Mutating a minibinder against the bacterial antitoxin HicB

Target sequence: MLTYKDYIAKISFDEDENIFHGEIINLRDVITFQGSSVDELKKAFVESVDDYLNFCKTRNEKPDTPLNGFVSLQIPLDTQKKLYNAAKLSGKEFDEWAVDTLQKQAVV

Starting binder: MRRRLRLERFRTGLRRLLLRMFEEGGKRYIYLRIRDGDGNTKSRIVLVPANTSELLVDVELNDKSFLFDFDFDSDGNVYVDVYEIR

Co-folded model of the target and the binder:
Amino acid sequence: MLTYKDYIAKISFDEDENIFHGEIINLRDVITFQGSSVDELKKAFVESVDDYLNFCKTRNEKPDTPLNGFVSLQIPLDTQKKLYNAAKLSGKEFDEWAVDTLQKQAVV
Amino acid sequence: MRRRLRLERFRTGLRRLLLRMFEEGGKRYIYLRIRDGDGNTKSRIVLVPANTSELLVDVELNDKSFLFDFDFDSDGNVYVDVYEIR
């Protein structure tokens, strides 16, 4: 994955077209770019982010970002019940308990 | 996520693509911006007609044409295929 100004792109290779394809993740907008070499791909990525930021500025809109403090997780029902029970036993609201727990596990 | 654009197929030589769906005045619009390998760009704003399940948009840039095929599901998701026609 590539990173620039807090934007994150997932990269795939199109074997049929012999080209790298990139897409910026977790935005409400679709932003994609392509390059026939790593250097071209990275340049296209940087330019795509900068163009997106300028687009938002021109429209007087706050840019969306992949890392915006929110995640949406699909959790098996059995696990979800256990998580809510664990939060209840801790005496914390679920959101507070979940964030605290995730922070303790985030060691990188 | 109730309304989300998703690019499903991208079969073009376009180097960069930006798509945004937005609402204004009770109407839905799609903004698109494309850029080719030579640095030429094109931007369009397209009105999404009411009760539309599919919208085809032909965009010309330089001497090439690109077909955007937007499919709208009942949950408000939008799936997009982009093809180069020539």

All structures and binding outcomes here are computed predictions, and none has been measured.

1. Were the binder to carry F10V/F22H, how would it fare against the starting sequence, our first working design? Its Phe10 rests on the target's His21 and Gln34, while Phe22 makes no lasting contact. Result: Likely worse, so the working design stays. Val10 reaches only His21, His22 remains uninvolved, and the binder's Leu14 loses its backbone hydrogen bond to Gln34. Valine may be too short, though the paired mutations leave the cause open.

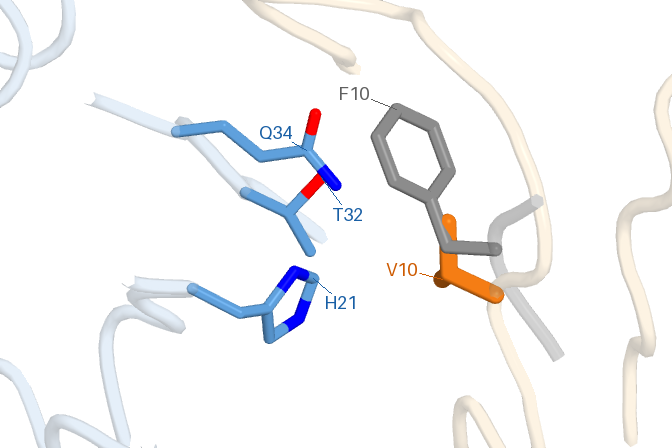
F10V near His21, Thr32 and Gln34, with the old side chain gray, the new one orange and target residues blue. Only one of the repeated predictions is pictured each time, with dashes for its possible hydrogen bonds; some don't hold up in repeat predictions, and the text doesn't count them.

2. Might the L7H/L17S variant be expected to bind more poorly? Leu7, on the binder's first strand, covers the target's Val30 and Thr32, and Leu17, on the third, pairs backbones with Thr32. Result: Yes, poorer binding is expected. Ser17 keeps the pairing and adds a hydrogen bond to Thr32, but His7 only grazes the target's His21. Lost hydrophobic cover may outweigh the new bond.

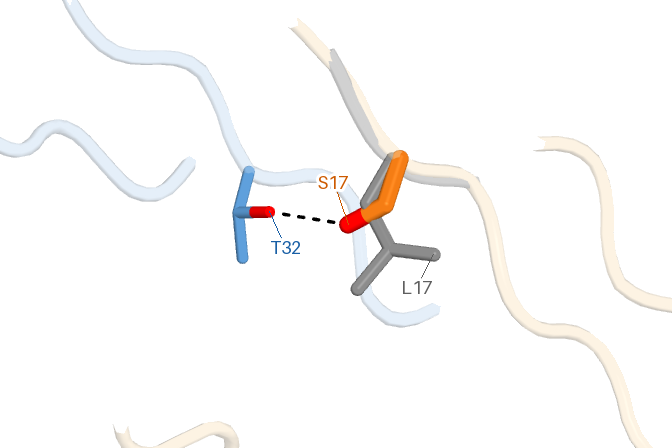
L17S beside the target's Thr32.

3. Can you tell whether R15P/L18R makes a weaker binder? Arg15 pairs backbones with the target's Gln34 and forms a salt bridge with Glu40, while Leu18 lies against its Ile31 and Phe55. Result: Yes, a far weaker one in the model, and it is dropped. Pro15 loses both interactions, and the binder's Thr12 and Leu14 release Gln34 too. Proline has no amide hydrogen to donate, which probably disrupts the strand pairing. Arg18 adds contact with the target's Tyr52 but brings charge into a hydrophobic patch.

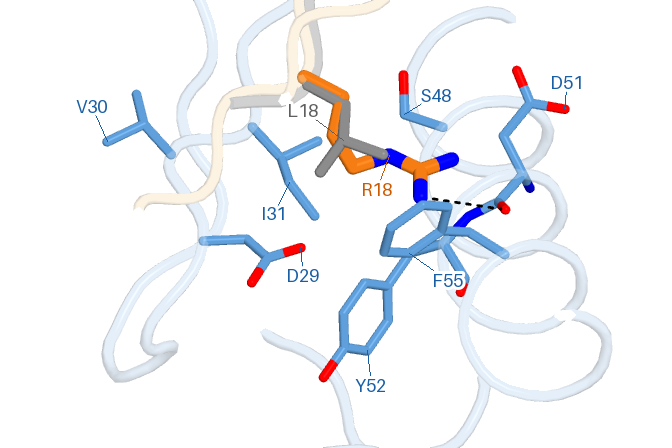
L18R with the target's Ile31, Tyr52 and Phe55.

4. With R16L/L19A, how would the binder compare with the working design? Arg16 forms salt bridges with Glu47 and Asp51 on a target helix and hydrogen-bonds to the Glu47 backbone. Leu19 meets the target's Val30 through both backbone and side chain. Result: Likely far worse. The binder shifts, and Leu16 bonds through its backbone to the target's Thr32, while Ala19 still holds Val30. Losing the charged anchor is a plausible cause, but the smaller residue at 19 may contribute.

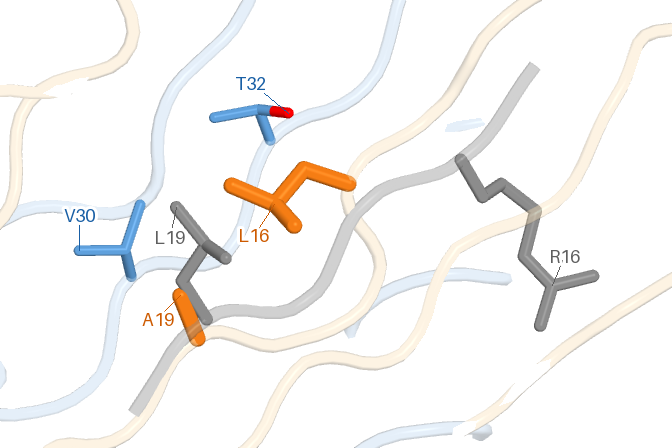
R16L/L19A near the target's Val30 and Thr32, with the old binder laid onto the new pose.

5. Should we expect R15H/R20K to bind less well? Arg15 holds the target's Gln34 and Glu40. Arg20 lies against its Asp29 and Phe55 and forms salt bridges with Asp29 and Glu61, close to the like-charged Arg59. Result: No; predicted binding is similar, and the working design stays. His15 keeps the backbone pairing without the Glu40 bridge, which therefore looks dispensable. Lys20 preserves both its bridges and also touches the target's Cys56.

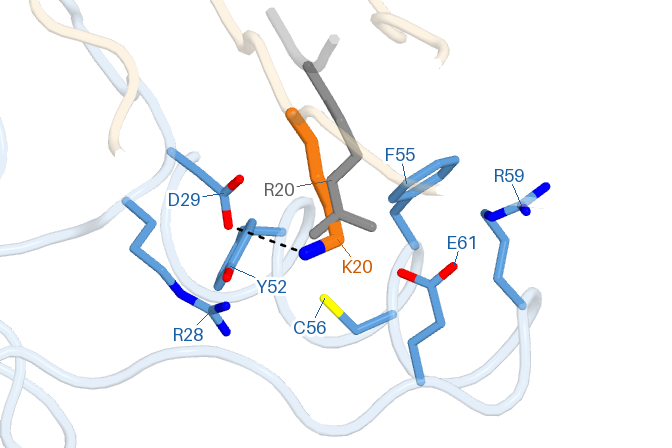
R20K among the target's Asp29, Phe55, Cys56, Arg59 and Glu61.

6. Would you say L14Y/R20Q weakens the binder? Leu14, in a loop, has a backbone hydrogen bond to the target's Gln34, and Arg20 bridges to its Asp29 and Glu61. Result: Yes, weaker binding is predicted, so neither is kept. Tyr14 loses its bond and merely brushes the target. Gln20 hydrogen-bonds to Asp29 but, being neutral, cannot replace the salt bridges. Either loss could matter.

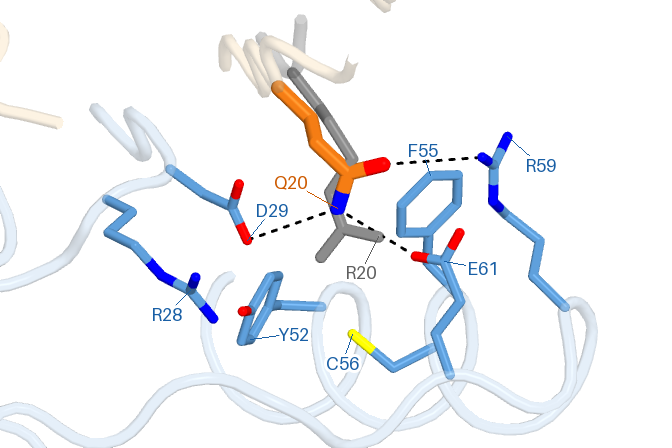
R20Q with the target's Asp29, Phe55 and Glu61.

7. Were the binder given G13S/L18F, how would it fare? Gly13, in the loop, hardly reaches the target's Gln34, and Leu18 sits against its Ile31 and Phe55. Result: Likely better, and this becomes the working design. Ser13 stays marginal, whereas Phe18 spreads across the target's Asp29, Ile31, Tyr52 and Phe55. The ring plausibly fills this largely hydrophobic patch better, though serine's share is not separated. The binder's Arg35 also gains a salt bridge to the target's Asp51.

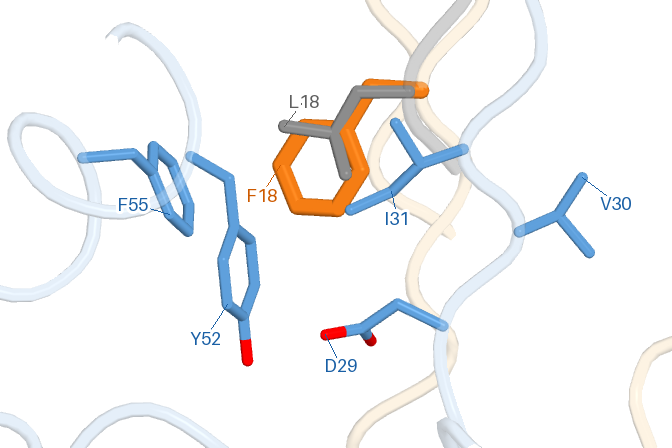
L18F against the target's Asp29, Ile31, Tyr52 and Phe55.

8. Might L5K/S13K be expected to bind more poorly? Leu5, on the first strand, leans on the target's Val30, and Ser13 skims its Gln34. Result: Yes, much poorer binding is expected, and both are discarded. Lys5 still meets Val30, and Lys13 only brushes the target's Glu17 and Gln34. A charge beside hydrophobic Val30 may be costly, but the contacts hardly explain so large a drop.

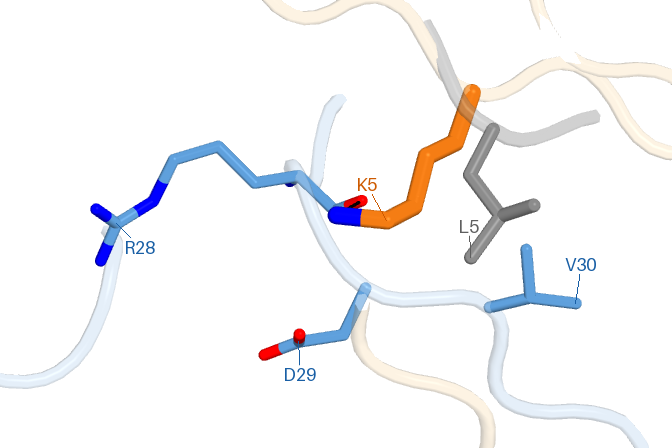
L5K near the target's Arg28, Asp29 and Val30, with the old binder laid onto the new pose.

9. Does L14H alone make a weaker binder? Leu14's link to the target is its backbone hydrogen bond to Gln34. Result: Yes, a weaker one by prediction. His14 loses that bond, as tyrosine did, and the binder's Arg11 lets go of the target's Asp14 and Glu17. Leucine may help shape the loop so that its backbone can reach Gln34.

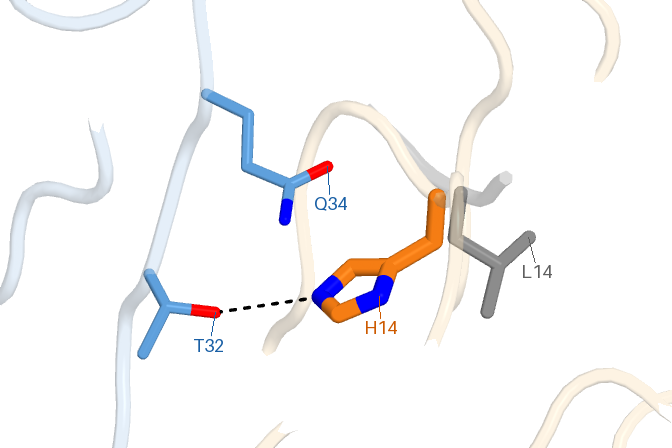
L14H beside the target's Thr32 and Gln34.

10. If the binder carried L19I, how would it compare with the working design? Leu19 pairs backbones with the target's Val30 and rests against its side chain. Result: Likely better, so Ile19 is carried forward. It makes the same contacts, which leaves the gain without an obvious explanation. Isoleucine is branched at its beta carbon and favors strand geometry, so it may steady the pairing while staying hydrophobic.

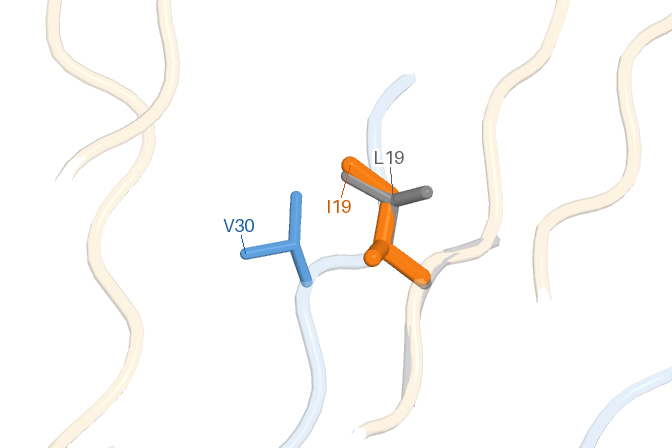
L19I against the target's Val30.

11. Would poorer binding be expected from L14S/I19Y? Leu14 bonds to the target's Gln34 and Ile19 holds its Val30, near opposite ends of the paired strand. Result: Yes, far poorer binding is predicted, and the working design stands. The model cannot place this binder reliably, so there are no new contacts to interpret. Tyrosine may crowd Val30, or serine may loosen the loop.

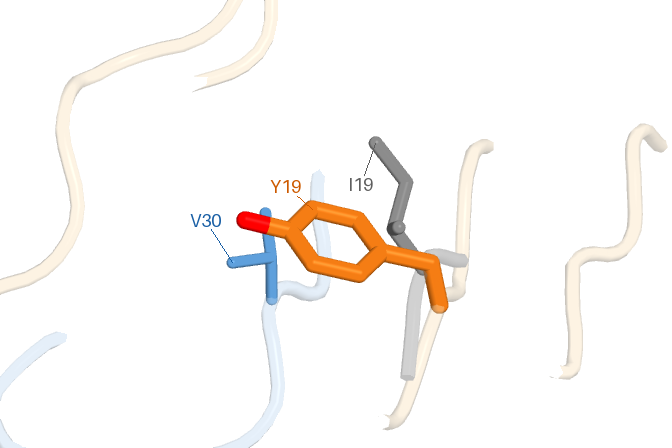
I19Y with the target's Val30, in an uncertain pose.

12. Can you tell whether R11K/L17A gives a weaker binder? Arg11, on the second strand, now has no stable target contact, and Leu17 pairs backbones with the target's Thr32. Result: Not weaker; the prediction is stronger, and both join the working design. Lys11 forms a salt bridge with the target's Asp14, and Ala17 keeps the pairing. The binder's Phe10 now reaches Thr32, and its Leu7 reaches the target's Glu23. A small residue at 17 may let these neighbors settle closer, although serine showed no such benefit alongside L7H, and neither mutation is tested alone.

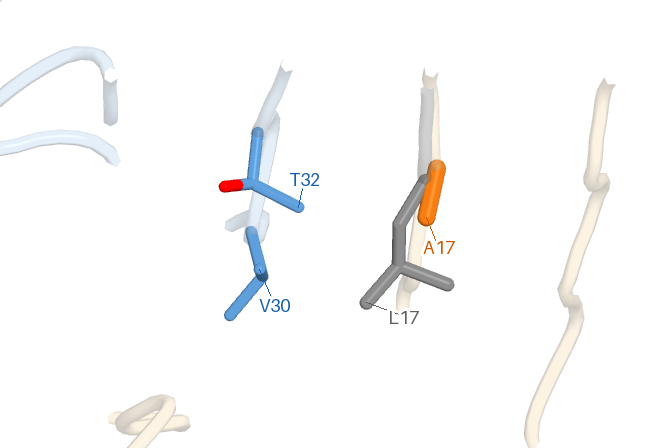
L17A near the target's Val30 and Thr32.

13. Were the binder to carry F10V/K11R, how would it fare? Phe10 now covers the target's His21, Thr32 and Gln34, and Lys11 bridges to its Asp14. Result: Likely far worse than the working design. Val10 retains only His21, and Arg11 finds no lasting partner. The result echoes step 1 and points toward the missing ring, though the lost salt bridge may add to the cost.

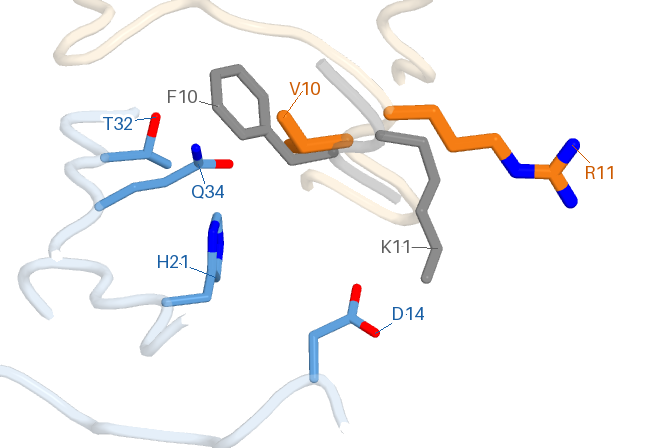
F10V/K11R with the target's Asp14, His21, Thr32 and Gln34.

14. Might the Y31E variant be expected to bind more poorly? Tyr31, on the binder's fourth strand, lies against Phe55 on the target's helix. Result: Yes, poorer binding is expected, so tyrosine stays. Glu31 still touches Phe55 and gains a salt bridge with the target's Arg59. That ion pair apparently does not repay replacing an aromatic neighbor of Phe55 with a charged one.

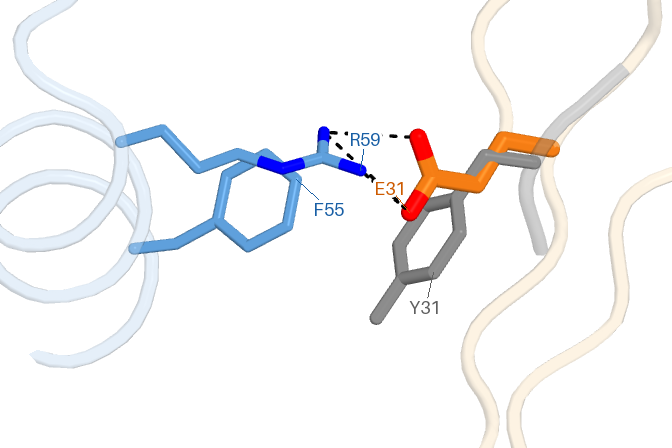
Y31E beside the target's Phe55 and Arg59.

15. Would you say F18H weakens the binder? Phe18 contacts the target's Asp29, Ile31, Tyr52 and Phe55. Result: Not weaker, just about equivalent in the model, and Phe18 is retained. His18 gives up Tyr52, keeps the other contacts and hydrogen-bonds to Asp29. A flat ring seems to suit this site, with the polar bond perhaps offsetting reduced coverage.

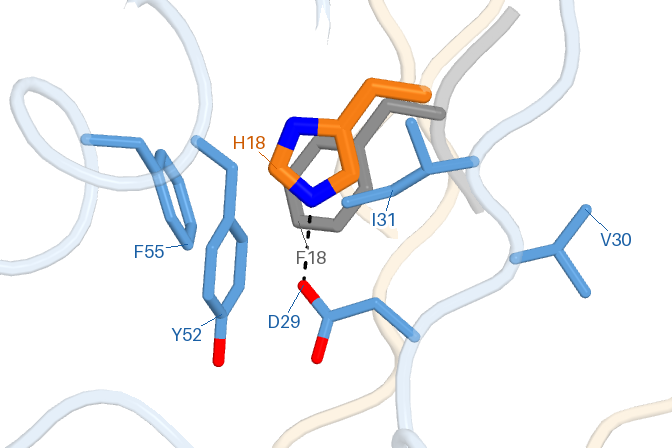
F18H among the target's Asp29, Ile31, Tyr52 and Phe55.

16. With R20N, how would the binder compare with the working design? Arg20 rests on the target's Asp29 and Phe55 and forms salt bridges with Asp29 and Glu61. Result: Likely worse. Asn20 still touches Asp29 and Phe55 and hydrogen-bonds to Asp29, but both bridges disappear. Taken with the lysine and glutamine variants, this suggests that a long, positive side chain is worthwhile here despite the target's nearby Arg59.

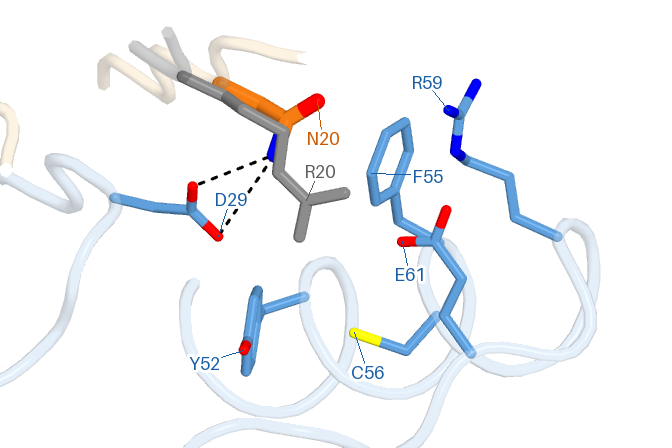
R20N with the target's Asp29, Phe55, Arg59 and Glu61.

17. Should we expect F10Y/I19T to bind less well? Phe10 spans the target's His21, Thr32 and Gln34, and Ile19 grips its Val30. Result: Yes, far less well by prediction, and neither is kept. Tyr10 makes no sustained contact, and Thr19 keeps the backbone pairing but loses the packing on Val30. Threonine is also beta-branched, so branching without hydrophobic bulk may be insufficient, but the added hydroxyl at 10 could equally be responsible.

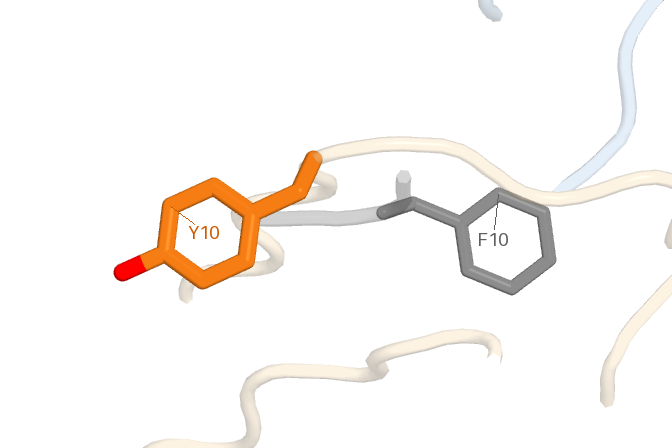
F10Y, with the old binder laid onto the new pose and no target residue close enough to draw.

18. Does F10K on its own make a weaker binder? Once more the ring over the target's His21, Thr32 and Gln34 is replaced. Result: Yes, a far weaker one is predicted. Lys10 has no stable contact, the binder's Lys11 switches from the target's Asp14 to Asp16, and its Leu7 leaves Glu23. This single mutation shows the importance of position 10, where a flexible, charged chain probably cannot reproduce the ring's flat packing.

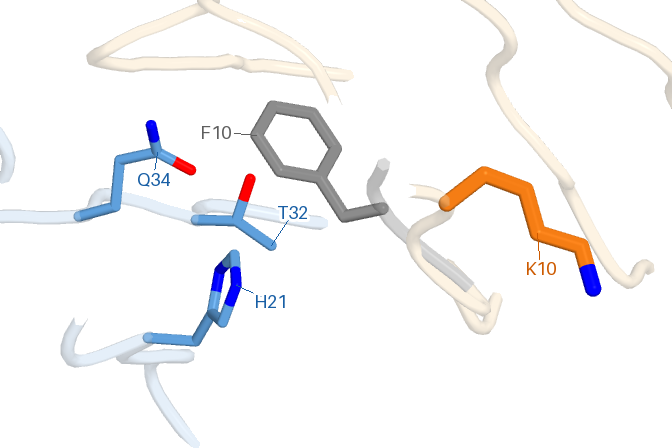
F10K near the target's His21, Thr32 and Gln34.

19. Were the binder to carry R2N/R35Q, how would it fare? Arg2, in a loop, has no regular target partner, while Arg35, on the fourth strand, bridges to the target's Asp51. Result: Likely on par, and the working design is unchanged. Asn2 stays free, and Gln35 just grazes the target's Glu47. The lost bridge seems expendable, perhaps because the binder's Arg16 already engages Asp51.

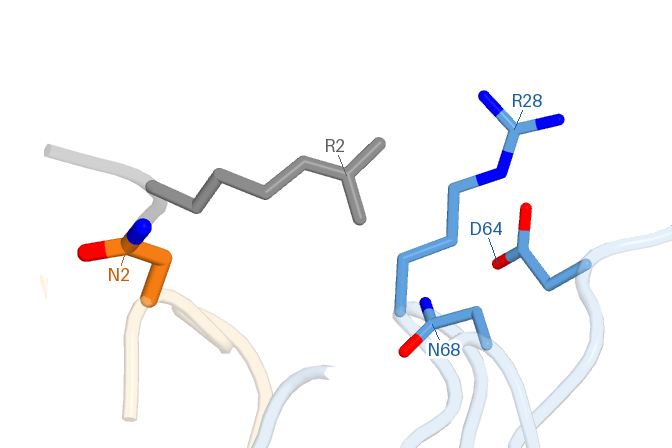
R2N near the target's Arg28, Asp64 and Asn68.

The best design overall comes from step 12 and carries R11K/G13S/L17A/L18F/L19I. It is predicted to bind far better than the start, with a confidently modelled interface.

Final binder: MRRRLRLERFKTSLRRAFIRMFEEGGKRYIYLRIRDGDGNTKSRIVLVPANTSELLVDVELNDKSFLFDFDFDSDGNVYVDVYEIR

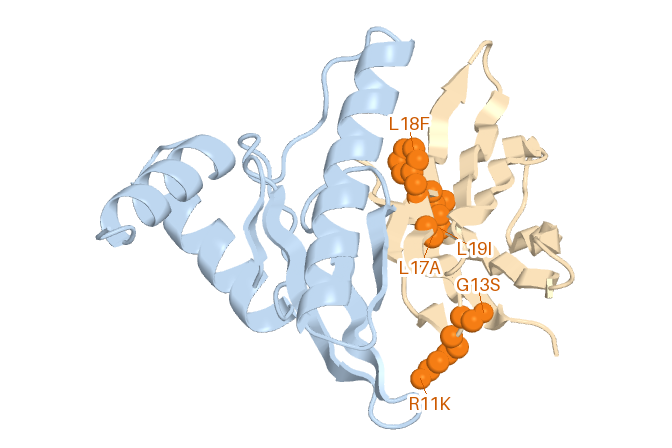
The final complex, with the target pale blue, the binder pale orange and side chains that differ from the start as orange spheres.

What, then, does HicB want from a binder? The predictions favor a strand, binder residues 15 to 19, that pairs backbones with the target's Gln34, Thr32 and Val30, with Leu14 helping the preceding loop hold Gln34. Over that target strand they favor hydrophobic side chains: phenylalanine at 10, isoleucine at 19 and, less certainly, leucines at 5 and 7. Around the target's Phe55 they favor rings, with phenylalanine or histidine at 18 and tyrosine at 31.

Positive charge is favored where it meets the target's acids: Arg16 at Glu47 and Asp51, and arginine or lysine at 20 beside Asp29 and Glu61. Lys11 and Ala17 are supported only as a pair, and the salt bridges from binder positions 15 and 35 appear optional. The predictions argue against proline in the pairing strand, neutral amides at 20, replacing Phe10 or Leu14, and trading hydrophobic or aromatic packing for charge, even when a new salt bridge forms.